# Recognition of a helical face of FlgN by a designed minibinder

The target was the FlgN protein from Filimonas, and the site was a helical surface where hydrocarbon side chains lie among charged ones, many of them acidic. Such a surface poses a problem of solvation. Covering the hydrocarbon is favorable, but it also strips water from neighboring charges, which then need new partners.

Target sequence: MGSLLSIDVDQLQQESDRWKKKLELLLLENAVLKNRLAEVVNASHATVPFLETAEEYQNRFMQKDDIINLMRQDITEFDKLLAQSLHHNKDMMRAIVQRQRRLRKELSLLESTFKNLKGQFNQLL

Starting binder, 84 residues: MPAELTAEDIKKIVEYAAERLGSSPDEANEVLEEVLESGESDLQKAMPLMARLFRKRNPDLSIVEIFEALKEAQERAIEEEEEE

This is the structural model for those sequences.
Amino acid sequence: MGSLLSIDVDQLQQESDRWKKKLELLLLENAVLKNRLAEVVNASHATVPFLETAEEYQNRFMQKDDIINLMRQDITEFDKLLAQSLHHNKDMMRAIVQRQRRLRKELSLLESTFKNLKGQFNQLL
Amino acid sequence: MPAELTAEDIKKIVEYAAERLGSSPDEANEVLEEVLESGESDLQKAMPLMARLFRKRNPDLSIVEIFEALKEAQERAIEEEEEE
Repeated sequence: MGSLLSIDVDQLQQESDRWKKKLELLLLENAVLKNRLAEVVNASHATVPFLETAEEYQNRFMQKDDIINLMRQDITEFDKLLAQSLHHNKDMMRAIVQRQRRLRKELSLLESTFKNLKGQFNQLL
Repeated sequence: MPAELTAEDIKKIVEYAAERLGSSPDEANEVLEEVLESGESDLQKAMPLMARLFRKRNPDLSIVEIFEALKEAQERAIEEEEEE
């Protein structure tokens, strides 16, 4: 427990910076998938079942953009907490560390679900 | 579910999502009121708005799980319409 009281704020900020870069890359990768879907739809003499499937994937990709952007807002709020150095007492630092652990878990879940979506889409092609 | 949501559609989705997420009835009503006050009825815009409002009131809930709950709530609302 004593080690939490000497938490390296710089390490917390470095992980936050990595998360922001990772989310930016996921947004770019998702944009590539959406463009690929549009190309496939434009290149086909599309049947109704295919168009329904394509619409479902488009909705799933747009949902991923929404999740990513909401997570970016959460990380921005986390950065504000880190910047309030004048008020970092024991209880505040414990809350910050707990929030970081939760954000790390959420980013891991996002990466896993995004990888699965991409895999399913590639199998469709 | 149509791309435009009625107030009843919004109410069903918020209530079903709150049930899945373990949110209180008072919290569900607050989310509902804010969505209706926004005037947003487009499904593609209303769903992320609902997610943001649930996240705001429940900062410990996972964003991914909130979106999954909303998707399940939408599917449940569609099923009820088809049973009528």

All structures and binding outcomes described here were computed, and none was measured.

From helix 3 of the starting binder, P48 and R52 rested on target D66 and L70, while R55 formed salt bridges with target D74 and E106. In the following loop, binder D60 paired with target R102. From helix 4, I63, V64 and F67 covered a patch that included target I67, L70, M71 and L109. Each round modified the best design so far.

## Round 1: Q44R

Relative to the starting design, Q44R was predicted to bind better. The glutamine, on binder helix 3, had only grazed target M62. Arginine lay against that methionine and formed a salt bridge with target D66, so its long stem and charged tip plausibly suited this mixed surface. The mutation was kept.

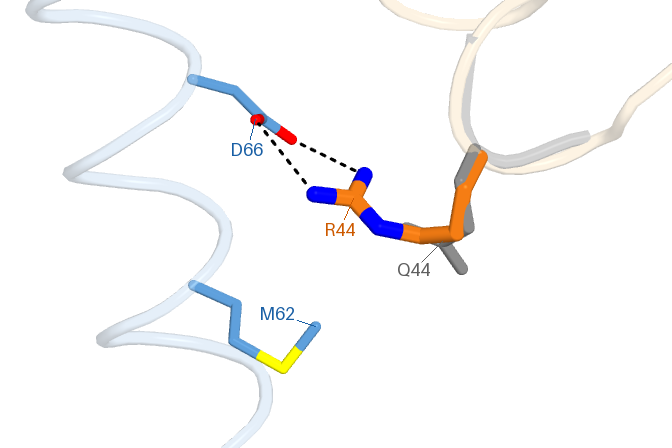
Q44R near target M62 and D66, with the old binder laid onto the new pose, the old side chain gray, the new one orange and target residues blue. Only one of the repeated predictions is pictured each time, with dashes for its possible hydrogen bonds; only those that persist from model to model count as bonds in the text.

## Round 2: P48L/R55H/I63E

With P48L/R55H/I63E, predicted binding worsened greatly, and the variant was discarded. Binder P48 had scarcely met target D66, but R55 had bridged target D74 and E106, and I63 had covered target I67, L70 and M71. The variant could not be placed reliably. Histidine is short and mostly neutral, and glutamate would bring charge to hydrocarbon bordered by acids, though no single mutation could be blamed.

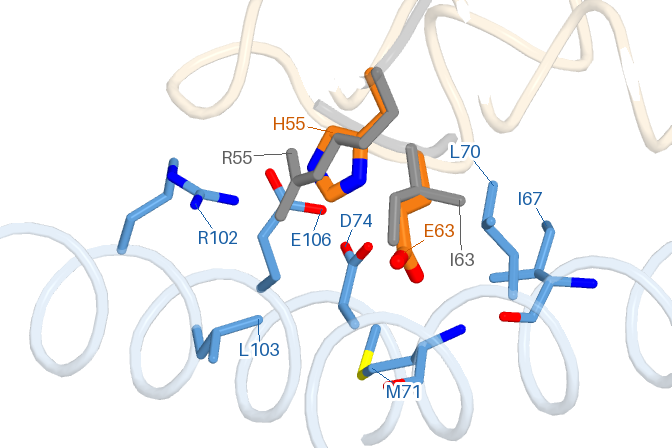
I63E and R55H laid onto the earlier pose, near target residues including L70, M71, D74 and E106.

## Round 3: R55G/F67L

The R55G/F67L variant, set against the best design so far, was modelled as a far weaker binder. No dependable complex emerged. Glycine removed the binder side chain that paired with target D74 and E106, while leucine replaced a ring spanning target Q63, D66, I67 and L70. Either loss may have mattered, and neither mutation was kept.

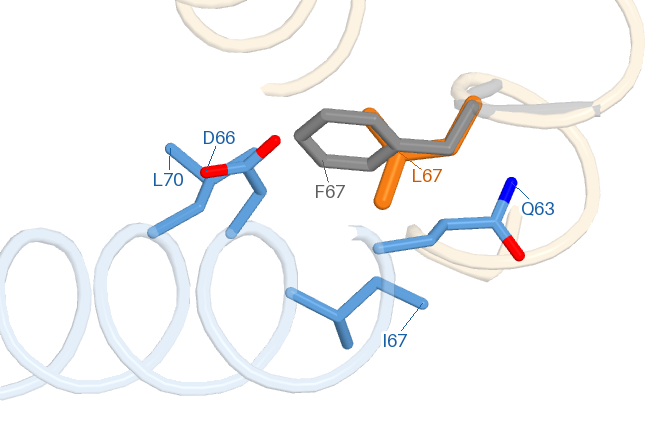
F67L laid onto the earlier pose, beside target Q63, D66, I67 and L70.

## Round 4: I63S

I63S made predicted binding weaker. At the start of binder helix 4, isoleucine had covered target I67, L70 and M71, with a backbone hydrogen bond to target E106. The serine variant had no well-defined placement, suggesting that this design relied on the hydrophobic cover. Isoleucine stayed.

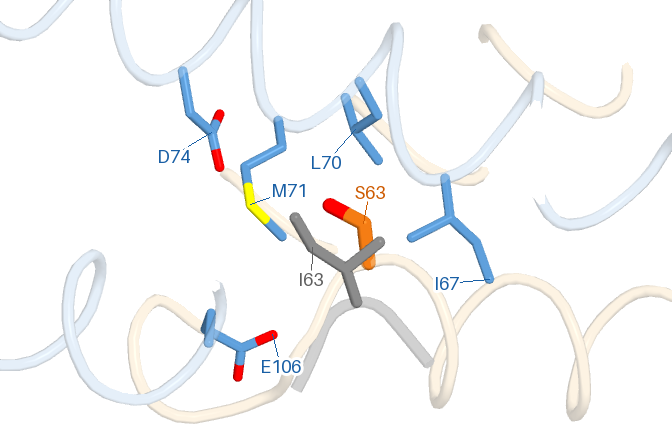
I63S laid onto the earlier pose, among target I67, L70, M71, D74 and E106.

## Round 5: F67Y

Relative to the best design so far, F67Y was expected to bind worse. The tyrosine on binder helix 4 retained contact with target Q63, D66 and I67 and hydrogen-bonded to D66. However, it left target L70, and binder I63 lost touch with target I67. The new bond apparently did not repay the lost packing, and the mutation was dropped.

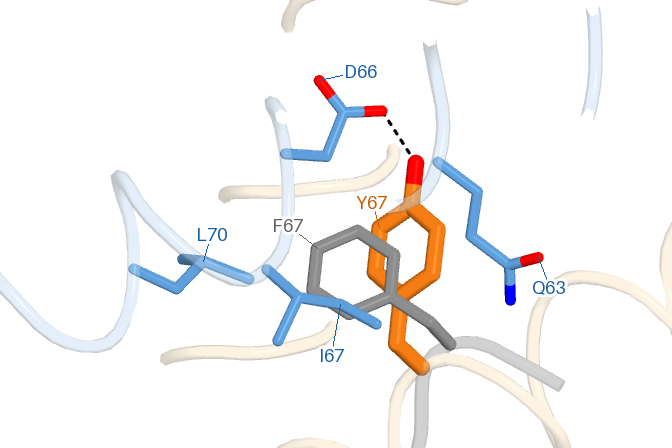
F67Y beside target Q63, D66, I67 and L70.

## Round 6: V64Y

With V64Y, computed binding improved. The valine on binder helix 4 had reached only target L109. Tyrosine extended to target I67 and L110 as well, and hydrogen-bonded to the L110 backbone. Nearby, binder I63 settled against target E106, while binder F67 left target Q63. The larger ring probably covered hydrophobic surface beyond the reach of valine, and it was carried forward.

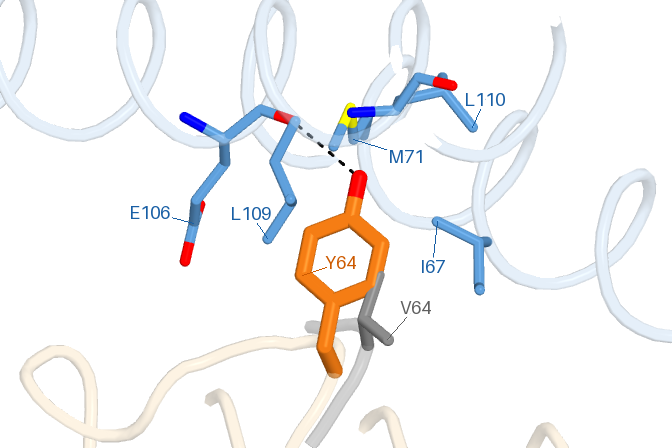
V64Y among target I67, M71, E106, L109 and L110.

## Round 7: P59W/F67Y

The P59W/F67Y variant was a stronger predicted binder than the best design so far. In the binder loop, proline had only brushed target R102, whereas tryptophan lay against target D74, R99, R102 and L103, with a backbone hydrogen bond to R102. Binder Y67 again gave up target L70 and hydrogen-bonded to target D66. Binder A51 replaced R52 against target L70, and binder D60 exchanged its salt bridge with target R102 for a backbone hydrogen bond.

Both mutations were kept. An indole ring suits arginine neighbors and may have supplied the gain, but it was never tested alone, and the background had changed since round 5.

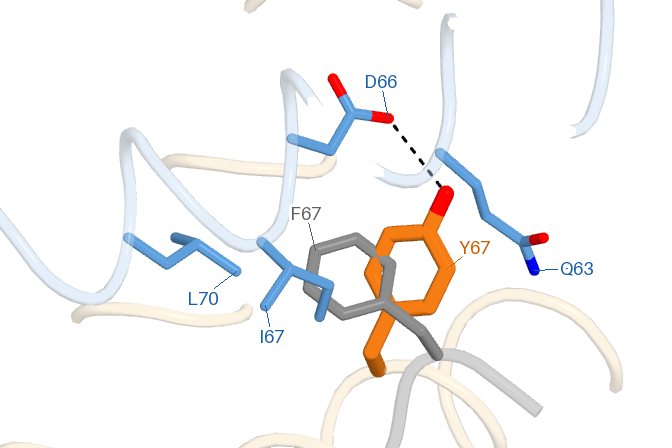
The F67Y mutation with target Q63, D66, I67 and L70.

## Round 8: R55N

R55N made modelled binding much weaker and was rejected. Binder R55 had paired with target D74 and E106, despite the nearby positive charge of target R102. With asparagine, no trustworthy pose was found. A short, neutral amide presumably could not satisfy those acids.

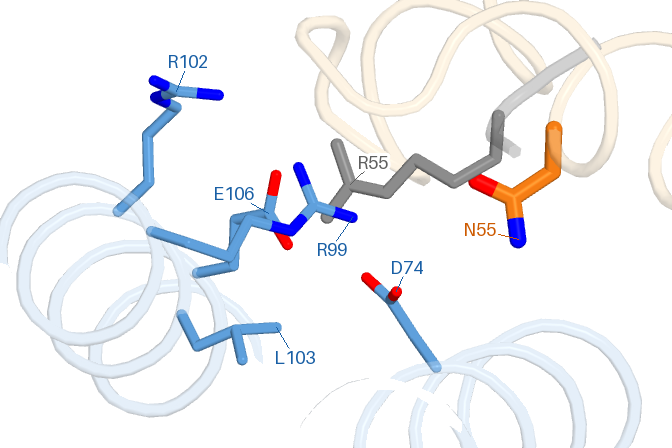
R55N among target D74, R99, R102, L103 and E106.

## Round 9: R52D/S62A/Y64W

Relative to the best design so far, R52D/S62A/Y64W was predicted to bind far worse. Binder R52 had rested on target Q73, and binder S62 had lightly touched target R102 and E106. Binder Y64 had combined hydrophobic contact with hydrogen bonds to the target backbone at E106 and L110. The variant's placement was uncertain, and it was set aside. Adding a carboxylate near an acidic face and removing the tyrosine hydroxyl were both possible causes.

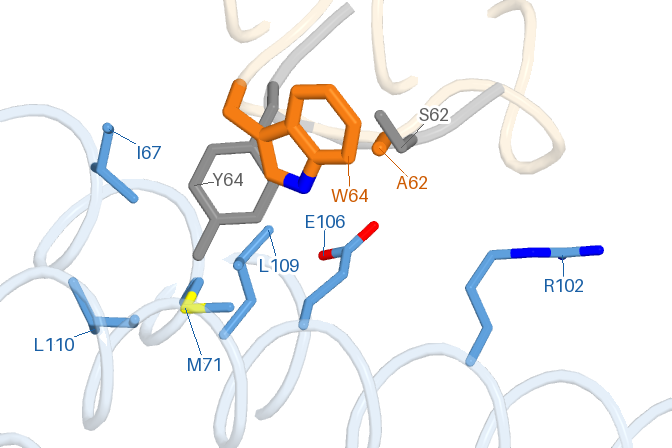
Y64W and S62A near target I67, M71, R102, E106, L109 and L110.

## Round 10: R55K

With R55K, predicted binding worsened sharply. Lysine preserved the charge that binder R55 had offered target D74 and E106, yet it gave no reliable complex. Charge alone therefore seemed insufficient. The reach of arginine and its flat array of hydrogen-bond donors probably mattered too, and it was retained.

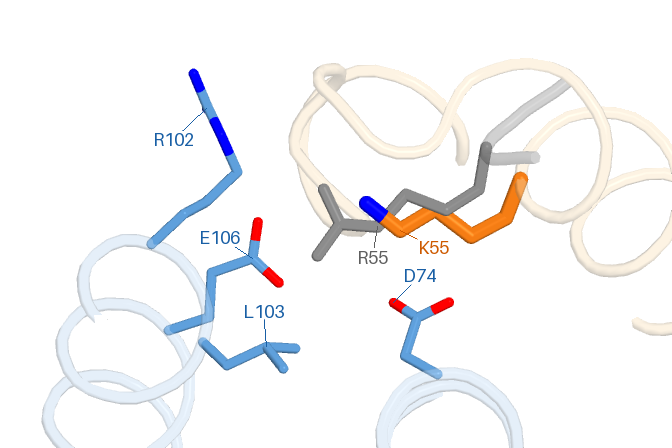
R55K beside target D74, R102, L103 and E106.

## Round 11: S62D/Y64W/Y67K

The S62D/Y64W/Y67K variant, set against the best design so far, was computed to be a much weaker binder. Binder D62 brought negative charge close to target E106. Binder W64 covered target I67, L109 and L110 but lacked the tyrosine's hydrogen bonds to the backbone. Binder K67 formed a salt bridge with target D66 while losing target Q63. That ion pair seemingly could not offset the other changes, and none was kept.

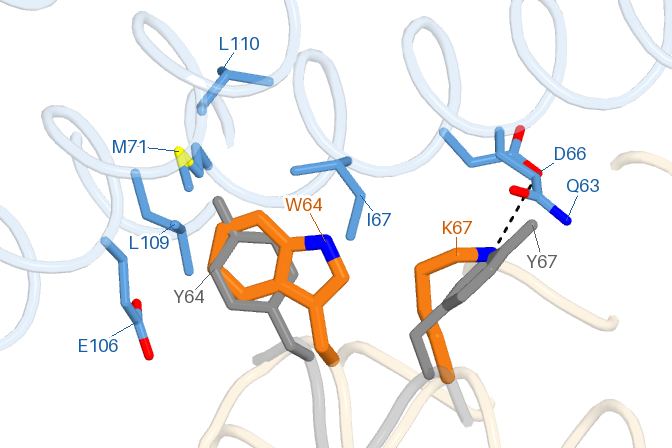
Y64W and Y67K with target residues including D66, I67, E106, L109 and L110.

## Round 12: R52G/D60N

R52G/D60N made expected binding weaker and was not adopted. Binder G52 lost the contact with target Q73, while binder N60 preserved the backbone hydrogen bond to target R102, which binder R55 now also touched. Glycine may have loosened helix 3, or neutralizing the aspartate may have reduced attraction to target R102. The contacts did not settle the cause.

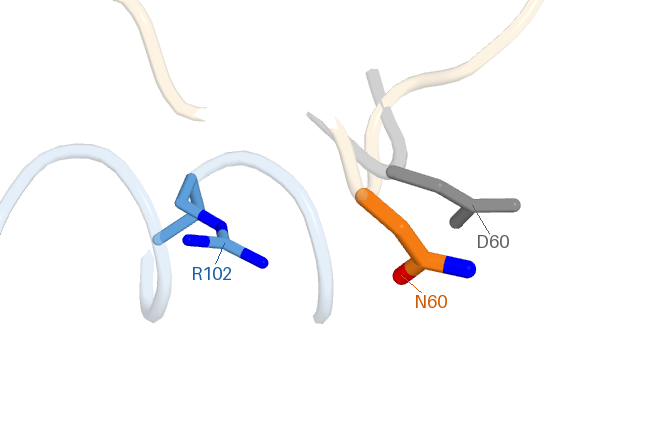
D60N beside target R102.

## Round 13: I63S

Relative to the best design so far, I63S was predicted to bind better, and it was kept. The binder's isoleucine had lain against target L70, M71 and E106. In a shifted pose, serine still touched L70 and made side-chain and backbone hydrogen bonds with target D74. Binder R55 exchanged target E106 for E77 and now lay near target R99 instead of R102, while binder W59 left target D74.

The same mutation had been unfavorable in round 4. The aromatic residues introduced since then may have held the binder well enough for a small polar side chain to find a new partner.

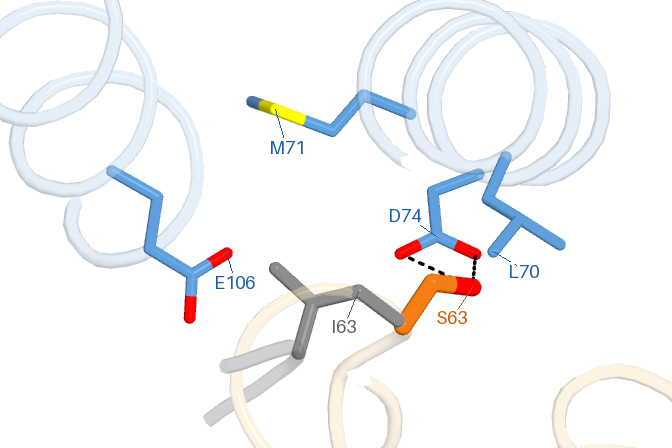
I63S among target L70, M71, D74 and E106.

## Round 14: L43A/P48V/E68M

With L43A/P48V/E68M, modelled binding improved, and all three were carried forward. Binder positions 43, on helix 3, and 68, on helix 4, had no persistent target contact before or after. Binder V48 rested on target D66 as proline had. Binder R44 gained target Q63, while binder Y67 lost target Q63 and D66, including its hydrogen bond. These contacts did not explain the gain, which may have arisen within the binder's own fold.

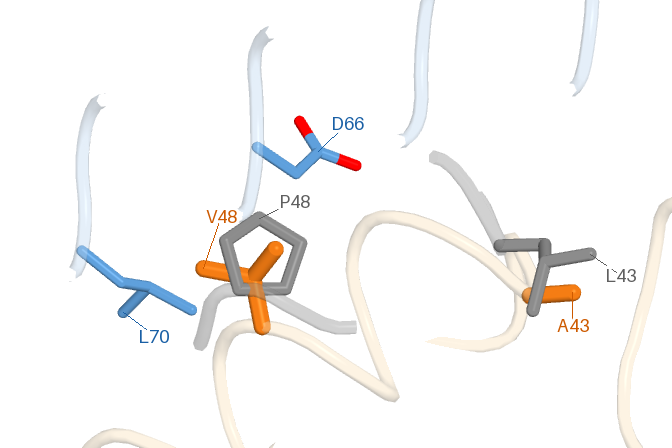
P48V and L43A with target D66 and L70.

## Round 15: L61D

The L61D variant was a far weaker predicted binder than the best design so far. This leucine in the binder loop had only skimmed target R102, yet aspartate left no credible pose. So small a contact hardly explained the loss, and the leucine may instead have supported the loop's shape. It remained in place.

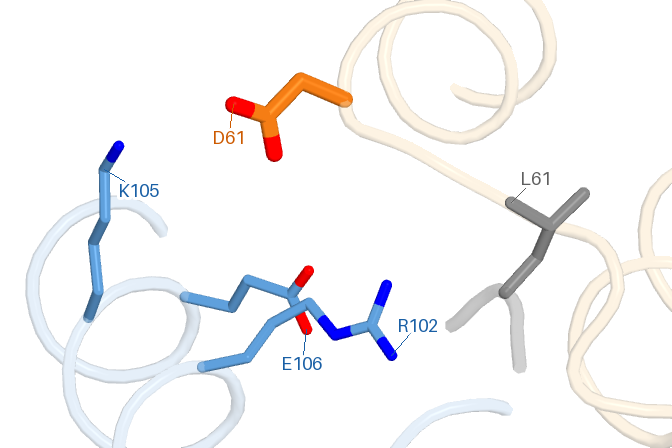
L61D laid onto the earlier pose, near target R102, K105 and E106.

## Round 16: S62K

S62K made computed binding much weaker and was rejected. The serine in the binder loop had hydrogen-bonded to target E106, whereas lysine merely lay against it. The pose shifted, binder R55 returned from target E77 to E106, and binder R44 lost target Q63. The long side chain probably disturbed the fit without gaining a salt bridge of its own.

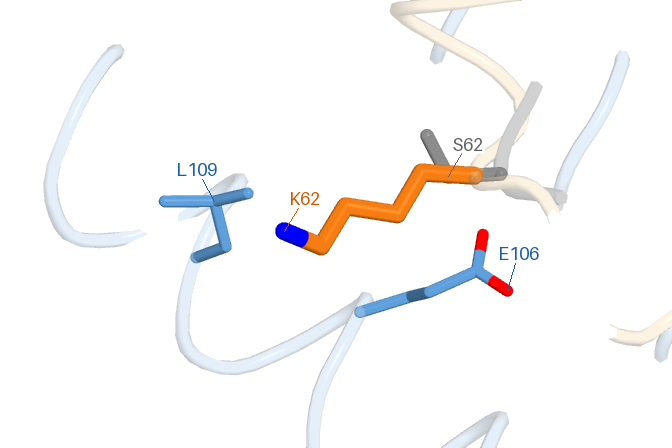
S62K near target E106 and L109, with the old binder laid onto the new pose.

## The resulting design

The best design overall came from round 14. It carried L43A/Q44R/P48V/P59W/I63S/V64Y/F67Y/E68M and was predicted to bind far better than the start, with a confidently modelled interface.

Final sequence: MPAELTAEDIKKIVEYAAERLGSSPDEANEVLEEVLESGESDARKAMVLMARLFRKRNWDLSSYEIYMALKEAQERAIEEEEEE

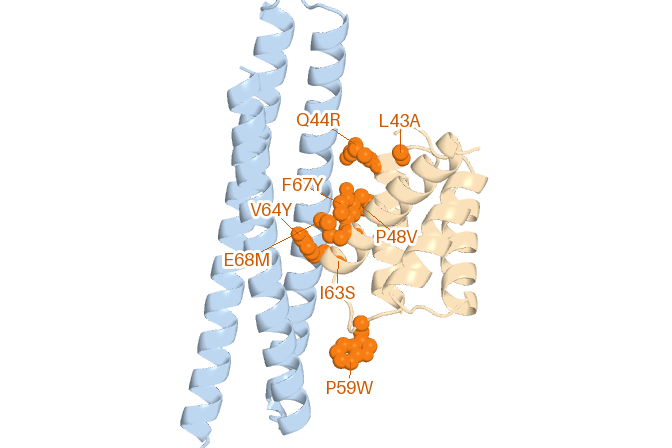
The whole final complex, with the target pale blue, the binder pale orange and side chains that differ from the start as orange spheres.

## What this target asks of a binder

The predictions favored arginine opposite the target's acids: binder R44 at target D66, and binder R55 at target D74 and E77. Every variant that replaced R55 fared far worse, even with lysine.

They also favored aromatic cover, most clearly binder Y64 over target I67 and L109. Binder W59, against target R99, and binder Y67, over target I67 and L70, were supported only as a pair. With these rings present, binder position 63 did better as a serine bonded to target D74, although isoleucine had been preferred earlier.

In the binder loop, the predictions disfavored aspartate in place of L61, and lysine in place of the S62 that bonded to target E106. Variants that replaced binder R52 or put tryptophan at 64 also lost ground, though always alongside other mutations. Overall, the models favored covered hydrocarbon bordered by polar groups of suitable length and geometry, and opposite charge alone was not enough.